Mutating a nanobody against bacterial TsaE

The target was TsaE, a bacterial protein involved in making the tRNA modification threonylcarbamoyladenosine.

Target sequence: MKKVSNSVTSTLKIGRIISRHLQPGDIILLYGALGAGKTVLAKGIAQGLGISKDKVISPTFVLLRVHKGKHPLHHFDFYRLKAPHDILALGYEEYFYSEGITLIEWPERLKFLLPKEFLKIKLSAKAANSRVLEFIARGPAYKRLLGKFNEDLRD

Starting nanobody: EVQLVESGGGLVQPGGSLRLSCAASGVLFNVIIMGWFRQAPGKGREFVATHLNYEGIDRTNYADSVKGRFTISRDNAGNSVYLQMNSLRAEDTAVYYCLFVAGVDDSNPYSYRYWGQGTQVTVSS

This is the structural model for those sequences.
């Protein structure tokens, strides 16, 4: 599924709509270059969970930030991850496999630790103020989730 | 068709001990993580303990609430994990779930997660 966003406000709105159907244990992978809008989308998701978007800062240097909302939000950023050792030292399994919604920027750094089932969102520039958001579901629960997003994001 | 089977749950008095066991039925490859999670009524699934073995790294992690009371161990022959639970408290009452995470070969970026069906632990006087 592809959607186009022409503004920061539109990307925030997409994030809020996505959050309506998220359940504890859901894993969301955010792909895209620096500046593609991954953190803006994360702010929208957090806002829909009752977390102030102003508290959502990319955890690039600390690898993980946890926010309390309707559900716990585990916000990972693996941009600076140099080896799988860094994530193993973090004890990531405590977050990936327990209650909460897990949101991962730069998930390609996980390699063999990448979960088999997830929702993937790839952000790419279409024009200066325009982004394409591509949604890919892996696993039956995420395919059902994506179907609900399709209905809510239909123009 | 791998199944994880937990055993060793039951009713125990506060301060008592239980030992949980979990065994895989079937063939597993490259098991990286063996662990225990728990879920009390009306609460989410909570981390308890993991044993990690990956590329020469062999370590255990525990939730703060169980450190010094619980010990995770594994069978050297492979596919079994244990949780020794000492000094049990009422707040340890939960369904305990076993987790295995298998690594993938070099050409596959996915990990496989296997959950058990759960075993009830009840700590009550």
């Amino acid at each position: 599924m592809k959607k186009v966003s022409n503004s920061v406000t539109s990307t925030l709105k997409i994030g809020r709509i996505i959050s309506r159907h998220l359940q504890p244990g859901d894993i969301i992978l955010l792909y895209g270059a620096l500046g593609a809008g991954k953190t803006v989308l994360a702010k929208g998701i957090a806002q829909g969970l009752g977390i102030s978007k102003d508290k959502v800062i990319s955890p690039t240097f600390v690898l993980l930030r946890v926010h309390k909302g309707k559900h716990p939000l585990h916000h990972f950023d693996f941009y600076r991850l140099k080896a799988p050792h860094d994530i193993l030292a973090l004890g990531y399994e405590e977050y990936f496999y327990s209650e909460g919604i897990t949101l991962i920027e730069w998930p390609e750094r996980l390699k063999f630790l990448l979960p088999k089932e997830f929702l993937k969102i790839k952000l790419s520039a279409k024009a200066a103020n325009s982004r394409v958001l591509e949604f890919i579901a892996r696993g039956p629960a995420y395919k059902r989730l994506l179907g609900k997003f399709n209905e809510d994001l239909r123009d | 068709e791998v199944q994880l089977v937990e055993s060793g749950g039951g009713l125990v008095q506060p301060g008592g001990s239980l030992r949980l066991s979990c065994a895989a039925s079937g063939v597993l490859f490259n098991v990286i993580i063996m662990g225990w999670f728990r879920q009390a009524p009306g609460k989410g699934r909570e981390f308890v303990a993991t044993h990690l073995n990956y590329e020469g790294i062999d370590r255990t992690n525990y939730a703060d609430s169980v450190k010094g009371r619980f010990t995770i161990s594994r069978d050297n022959a492979g596919n079994s994990v244990y949780l020794q639970m000492n000094s049990l408290r009422a707040e340890d009452t939960a369904v305990y779930y076993c987790l295995f995470v298998a690594g993938v070969d070099d050409s596959n970026p996915y990990s496989y997660r296997y959950w058990g069906q759960g075993t009830q632990v009840t700590v009550s006087s």

The site on TsaE comprised a largely helical stretch from H85 to Y97, the adjoining S98 and E99, a loop from K111 to K116, and the strand residue I27. Each chain is numbered sequentially, without an antibody numbering scheme, and mutations always refer to the binder. All structures and binding effects described here were computed, not measured.

1. R59→Q was predicted to weaken the interface. In CDR2, R59 had donated a hydrogen bond to the backbone of target L88, and the mutant could not be placed reliably on the target. Glutamine, shorter and uncharged, may have been unable to replace that bond.

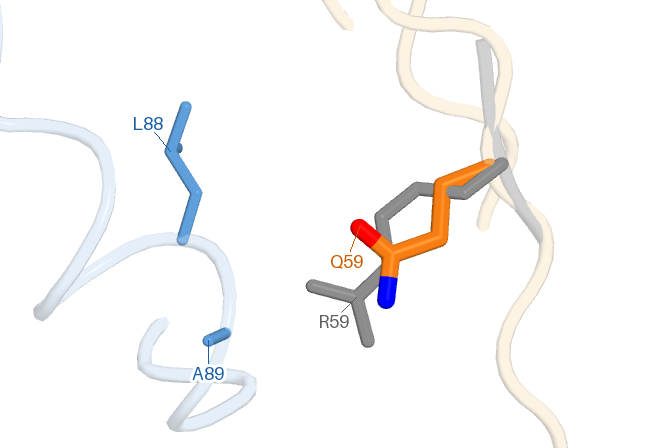
R59→Q overlaid on the earlier pose near target L88 and A89, with the old side chain gray, the new one orange and target residues blue. Only one of the repeated predictions is pictured each time, with dashes for its possible hydrogen bonds; a bond that most other predictions lack is treated as absent in the text.

2. The R113→L mutant was expected to be much less able to bind. This CDR3 arginine had lain against target Y97, and with leucine the pose became uncertain. An aromatic ring may favor arginine's long chain and flat, charged tip over a short, branched group.

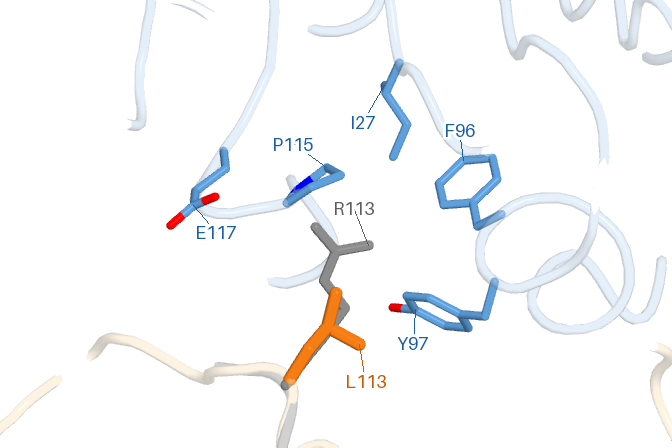
R113→L overlaid on the earlier pose near target F96, Y97 and P115.

3. With L52→I + V104→R, predicted binding improved greatly. In CDR2, I52 touched target L88 as leucine had, while in CDR3, R104 gave up valine's glancing contact with target F112 and found no steady partner. Binder I32 and I33 now also reached target L88, and binder R59 reached target A89. A closer fit around L88 may have helped, but neither mutation could be credited alone. Both were carried forward.

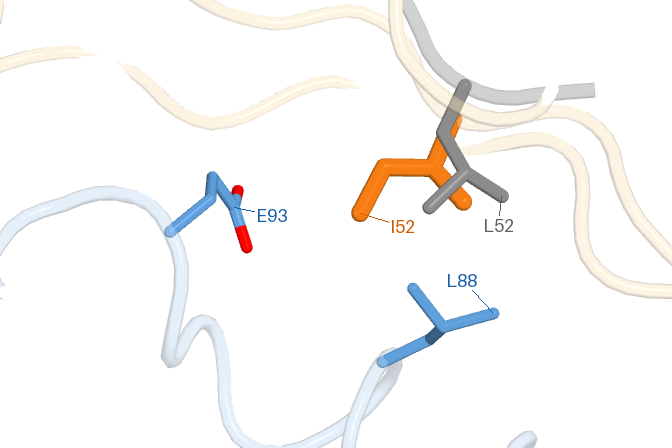
L52→I beside target L88 and E93.

4. The Y54→V form was modelled as gripping far less tightly than the new best design so far. The CDR2 tyrosine had spanned target L88 and F112, linking the helix and the loop. The mutant had no dependable pose, plausibly because valine was too small to cover both.

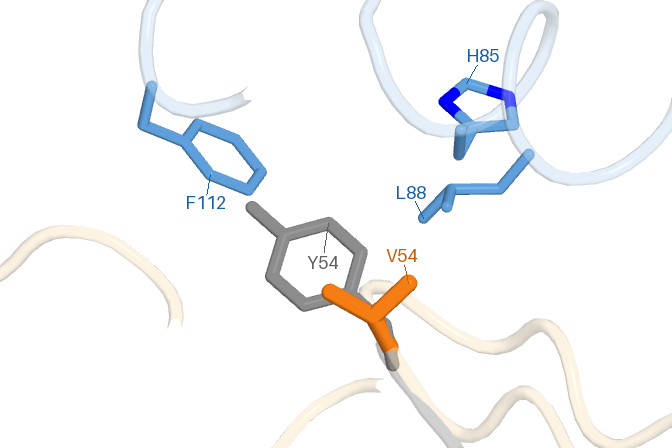
Y54→V overlaid on the earlier pose near target H85, L88 and F112.

5. V101→L was predicted to lower affinity sharply. V101 in CDR3 had rested against target Y97, and the mutant's placement was unresolved. Leucine is also hydrophobic, so its greater length or different branching was the likely problem.

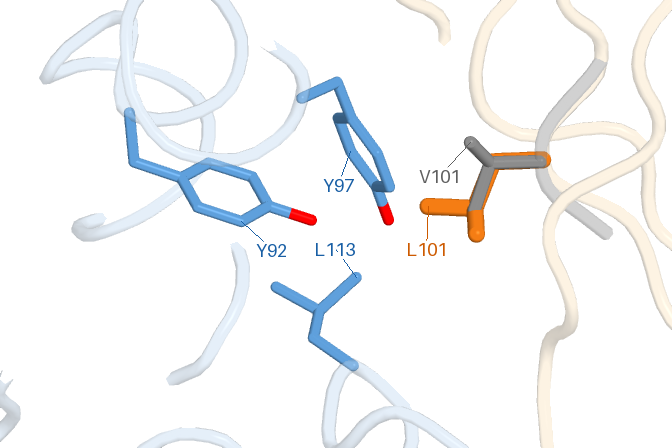
V101→L overlaid on the earlier pose near target Y92, Y97 and L113.

6. S111→D weakened the modelled interface. The CDR3 serine had touched target L113 and hydrogen-bonded to the backbone of target L113 and L114. Aspartate lost these contacts, although it kept the main-chain pairing with target F112 and L114 and gained a hydrogen bond to target Y97. A small, neutral hydroxyl group probably suited this loop better than a carboxylate.

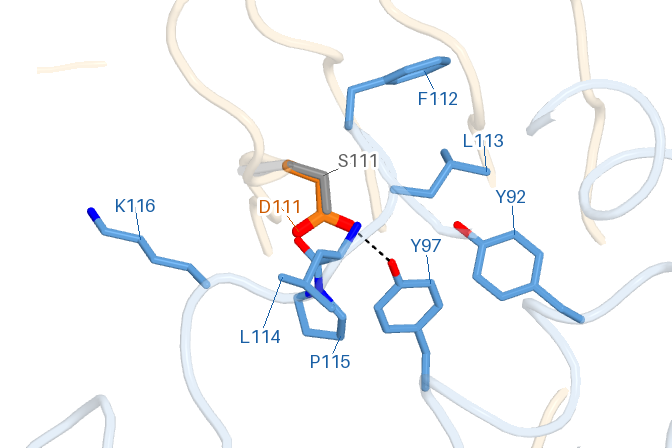
S111→D beside target Y97, F112, L113 and L114.

7. The P109→L mutant was expected to bind about as well as the best design so far. Either CDR3 residue only grazed target K111, F112 and L114, so the larger side chain added little. Contacts from binder R59 to target A89 and binder Y110 to target F118 disappeared without evident cost. Proline was retained.

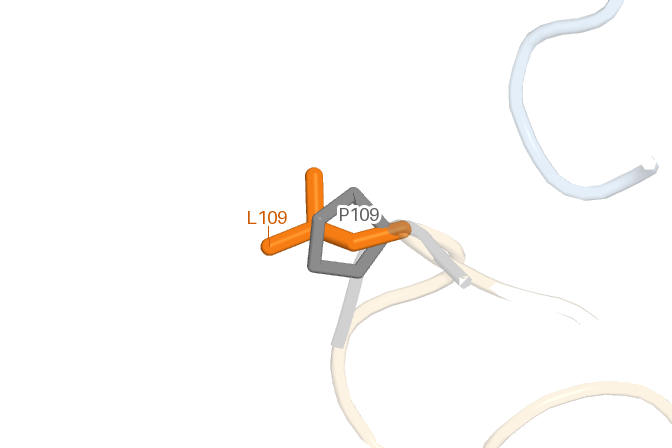
P109→L, with no target residue close enough to be drawn.

8. With S111→T + Y112→E in CDR3, predicted binding improved. T111 kept a hydroxyl group, the contact with target L113 and the hydrogen bonds to target L114, though not those to target F112 and L113. Binder Y112 had merely leaned on target K116, whereas E112 formed a salt bridge with it. This charge pairing may have outweighed the losses, which included binder Y110's hydrogen bond to target R138, but the mutations were not tested separately. Both were kept.

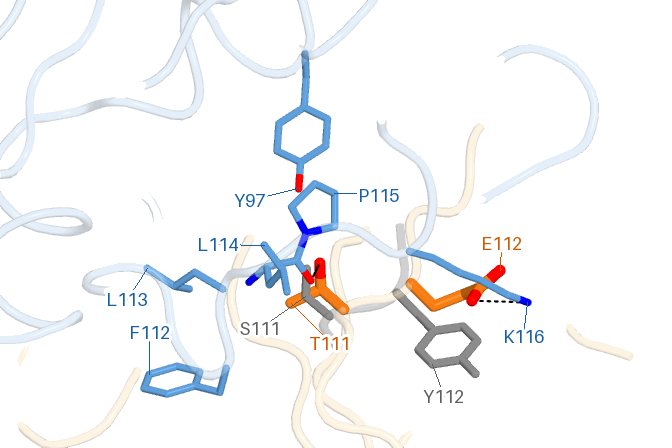
S111→T + Y112→E beside target L113, L114 and K116.

9. The I52→L + Y110→G form was modelled as gripping less tightly. L52 still met target L88, but binder I32 no longer did. In CDR3, Y110 had covered target L114, P115, K116 and R138, whereas glycine only brushed target F112 and L114. Losing the ring was a plausible cause, although the reversion at position 52 may have contributed.

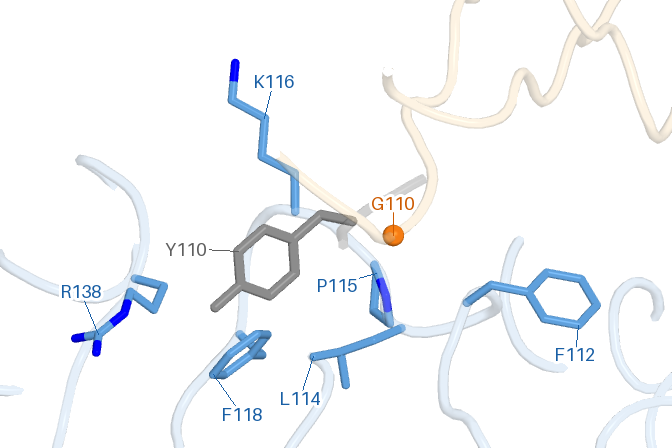
Y110→G beside target L114, P115, K116 and R138.

10. G103→A was predicted to enhance affinity. This CDR3 glycine had made no steady contact, and alanine's methyl group reached target F112. Binder P109 also settled against that ring, and binder T111 gained hydrogen bonds to the backbone of target F112 and L113. Binder I32 lost target L88 and F112, and binder Y110 lost target L114. Alanine may have both filled a small gap and steadied CDR3. This mutant became the best design so far.

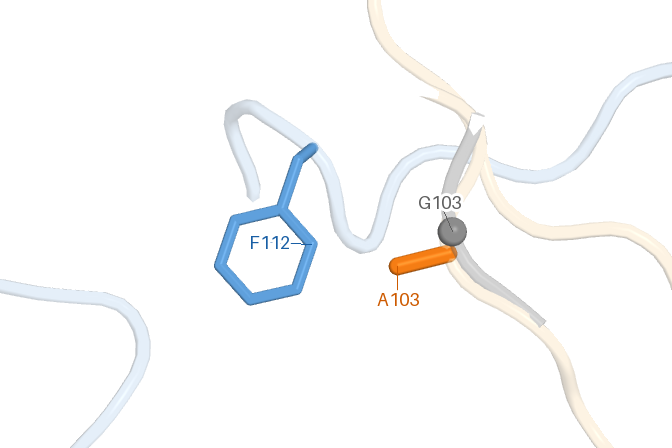
G103→A beside target F112.

11. Y54→R + Y110→I weakened the computed interface. R54 touched target F112 but no longer L88, while I110 kept tyrosine's contact with target K116. Binder I32 and E55 gained contacts, but binder P109 left target F112, and binder T111 lost its bonds to target F112 and L113. The result was consistent with a need for tyrosine's broad ring at position 54, without isolating it.

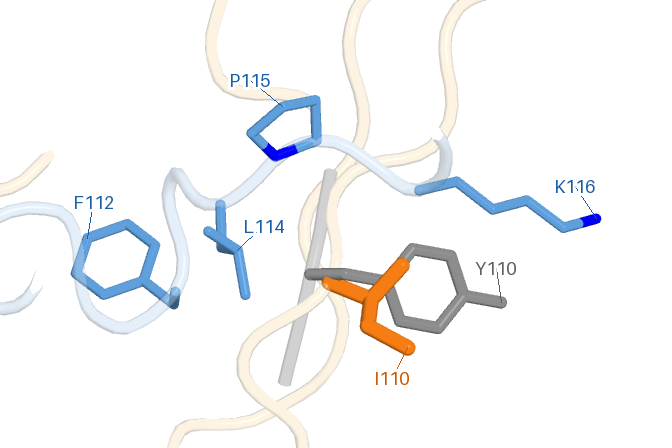
Y110→I beside target F112, L114, P115 and K116.

12. The E55→G + A102→T mutant was expected to be less able to bind. Position 55 in CDR2 hydrogen-bonded to target H85 through its backbone, which glycine preserved, and position 102 in CDR3 had no steady contact either way. Binder Y110 regained its bond to target R138, but binder T111 lost those to target F112 and L113, suggesting an indirect effect on CDR3.

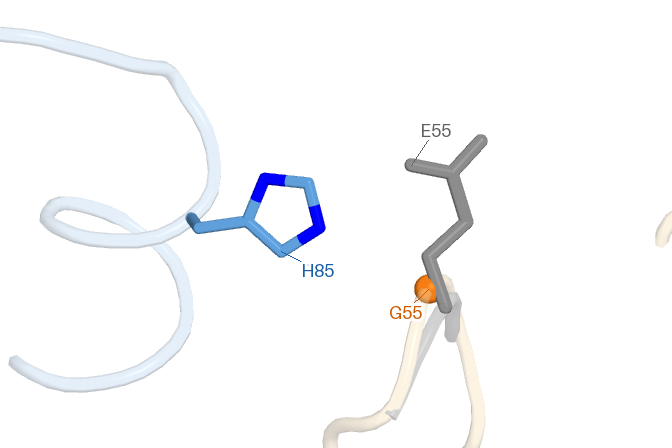
E55→G beside target H85.

13. With A102→T alone, predicted binding also weakened. Threonine had no steady target contact, yet binder T111 lost the same bonds and binder P109 left target F112, while binder Y110 gained contact with target R138. The branched side chain may have shifted CDR3 in this background, which could also account for the preceding result.

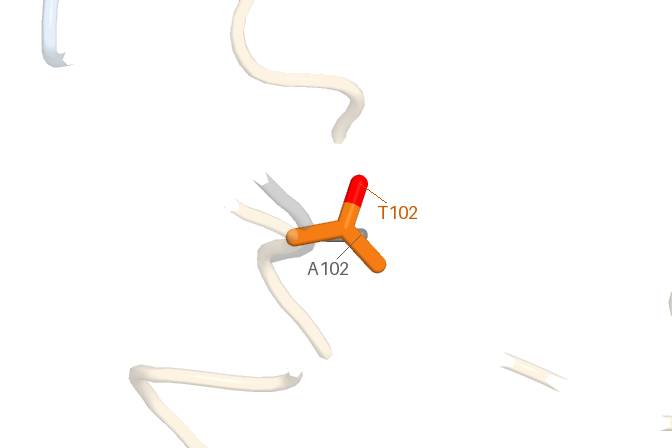
A102→T, with no target residue close enough to be drawn.

14. The F29→S form was modelled as gripping about as tightly. Neither residue at this CDR1 position engaged the target steadily, which probably explained why so large a chemical change was tolerated. Phenylalanine was retained.

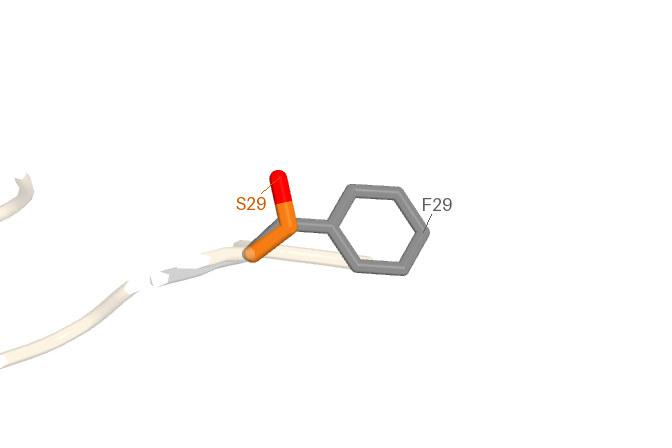
F29→S, with no target residue close enough to be drawn.

15. E55→G + R104→V was predicted to lower affinity. G55 kept the backbone bond to target H85, and V104 only skimmed target K116. Binder I32 gained hydrophobic contacts, but binder I52, Y54 and A103 lost target E93, L88 and F112, respectively. This rearrangement may have been costly, though it could not be assigned to either mutation.

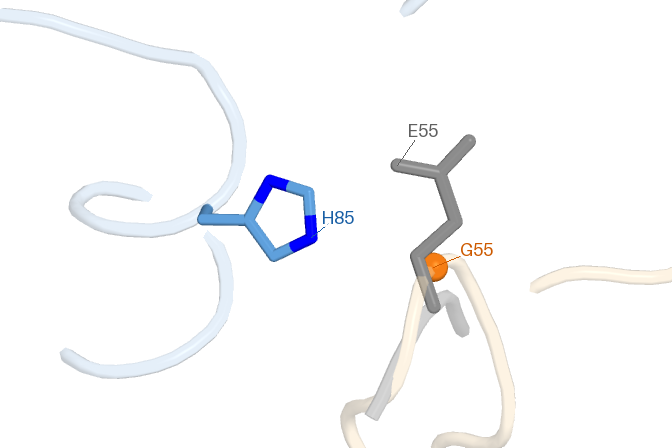
E55→G beside target H85.

16. A102→T + R104→V left the modelled interface about as strong. Neither position had a steady contact before or after, and binder E55 lost its bond to target H85. Since A102→T alone had fared worse, valine at 104 appeared to offset it, for reasons the contacts did not reveal. The pair was not adopted.

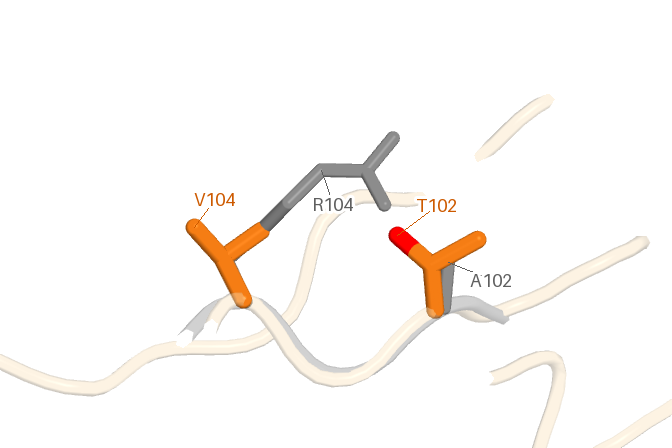
A102→T + R104→V, with no target residue close enough to be drawn.

17. The R59→K + V101→S mutant was expected to be much less able to bind. K59 bonded to the backbone of target A89 instead of L88, and S101 replaced hydrophobic contact with target Y97 by a hydrogen bond. Binder R45 gained a bond to the Y97 backbone, while binder T111 lost bonds to target L113 and L114. The new polar contacts seemed poor substitutes, and either mutation could have been responsible.

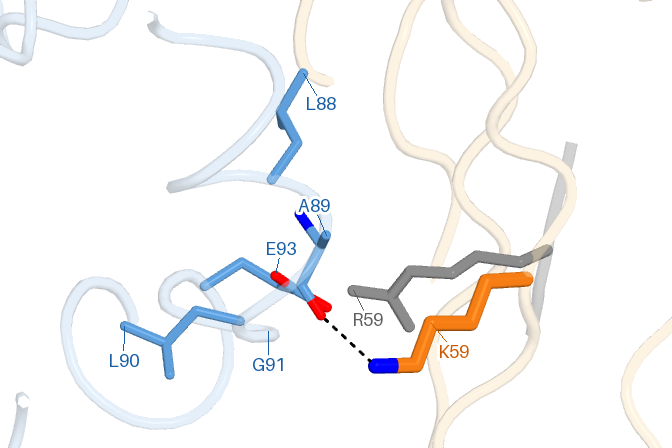
R59→K beside target L88, A89 and E93.

The best design overall was mutant 10, carrying L52→I + G103→A + V104→R + S111→T + Y112→E. It had a confidently modelled interface and was predicted to bind far better than the starting nanobody.

Final nanobody: EVQLVESGGGLVQPGGSLRLSCAASGVLFNVIIMGWFRQAPGKGREFVATHINYEGIDRTNYADSVKGRFTISRDNAGNSVYLQMNSLRAEDTAVYYCLFVAARDDSNPYTERYWGQGTQVTVSS

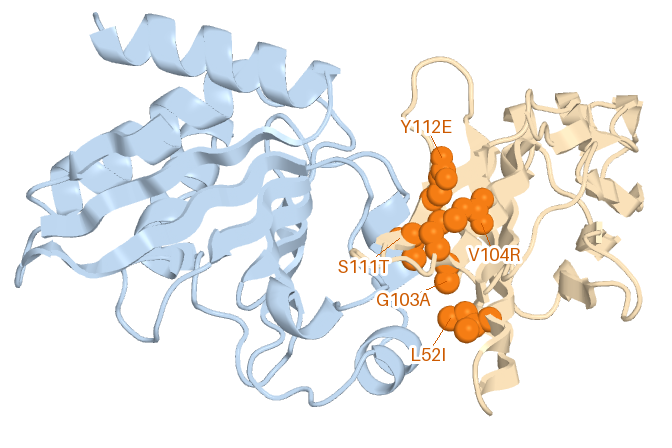
The final complex, with the target pale blue, the binder pale orange and side chains that differ from the start as orange spheres.

The predictions favored a binder that covered the target's exposed hydrophobic residues with closely fitted side chains. Target Y97 was surrounded by binder F37, L99, V101, R113 and W115, with valine preferred at 101 and arginine at 113. Target L88 and F112 were best served by the bridging ring of binder Y54, with binder I52 against L88 and the small methyl group of binder A103 against F112. The framework contributed further untested contacts, from F47 to target E94 and from R45 to target E99.

Among polar contacts, the predictions favored arginine at binder 59 for the target L88 backbone, a small hydroxyl residue at binder 111 for the loop around target L114, and, as part of a paired change, glutamate at binder 112 opposite target K116. They argued against shrinking binder Y54, enlarging V101, replacing R59 or R113, or placing aspartate at 111, and less directly against removing the ring of Y110. Binder positions 29 and 109 tolerated the substitutions tried, but position 102 suggested caution even where a residue made no steady contact with the target.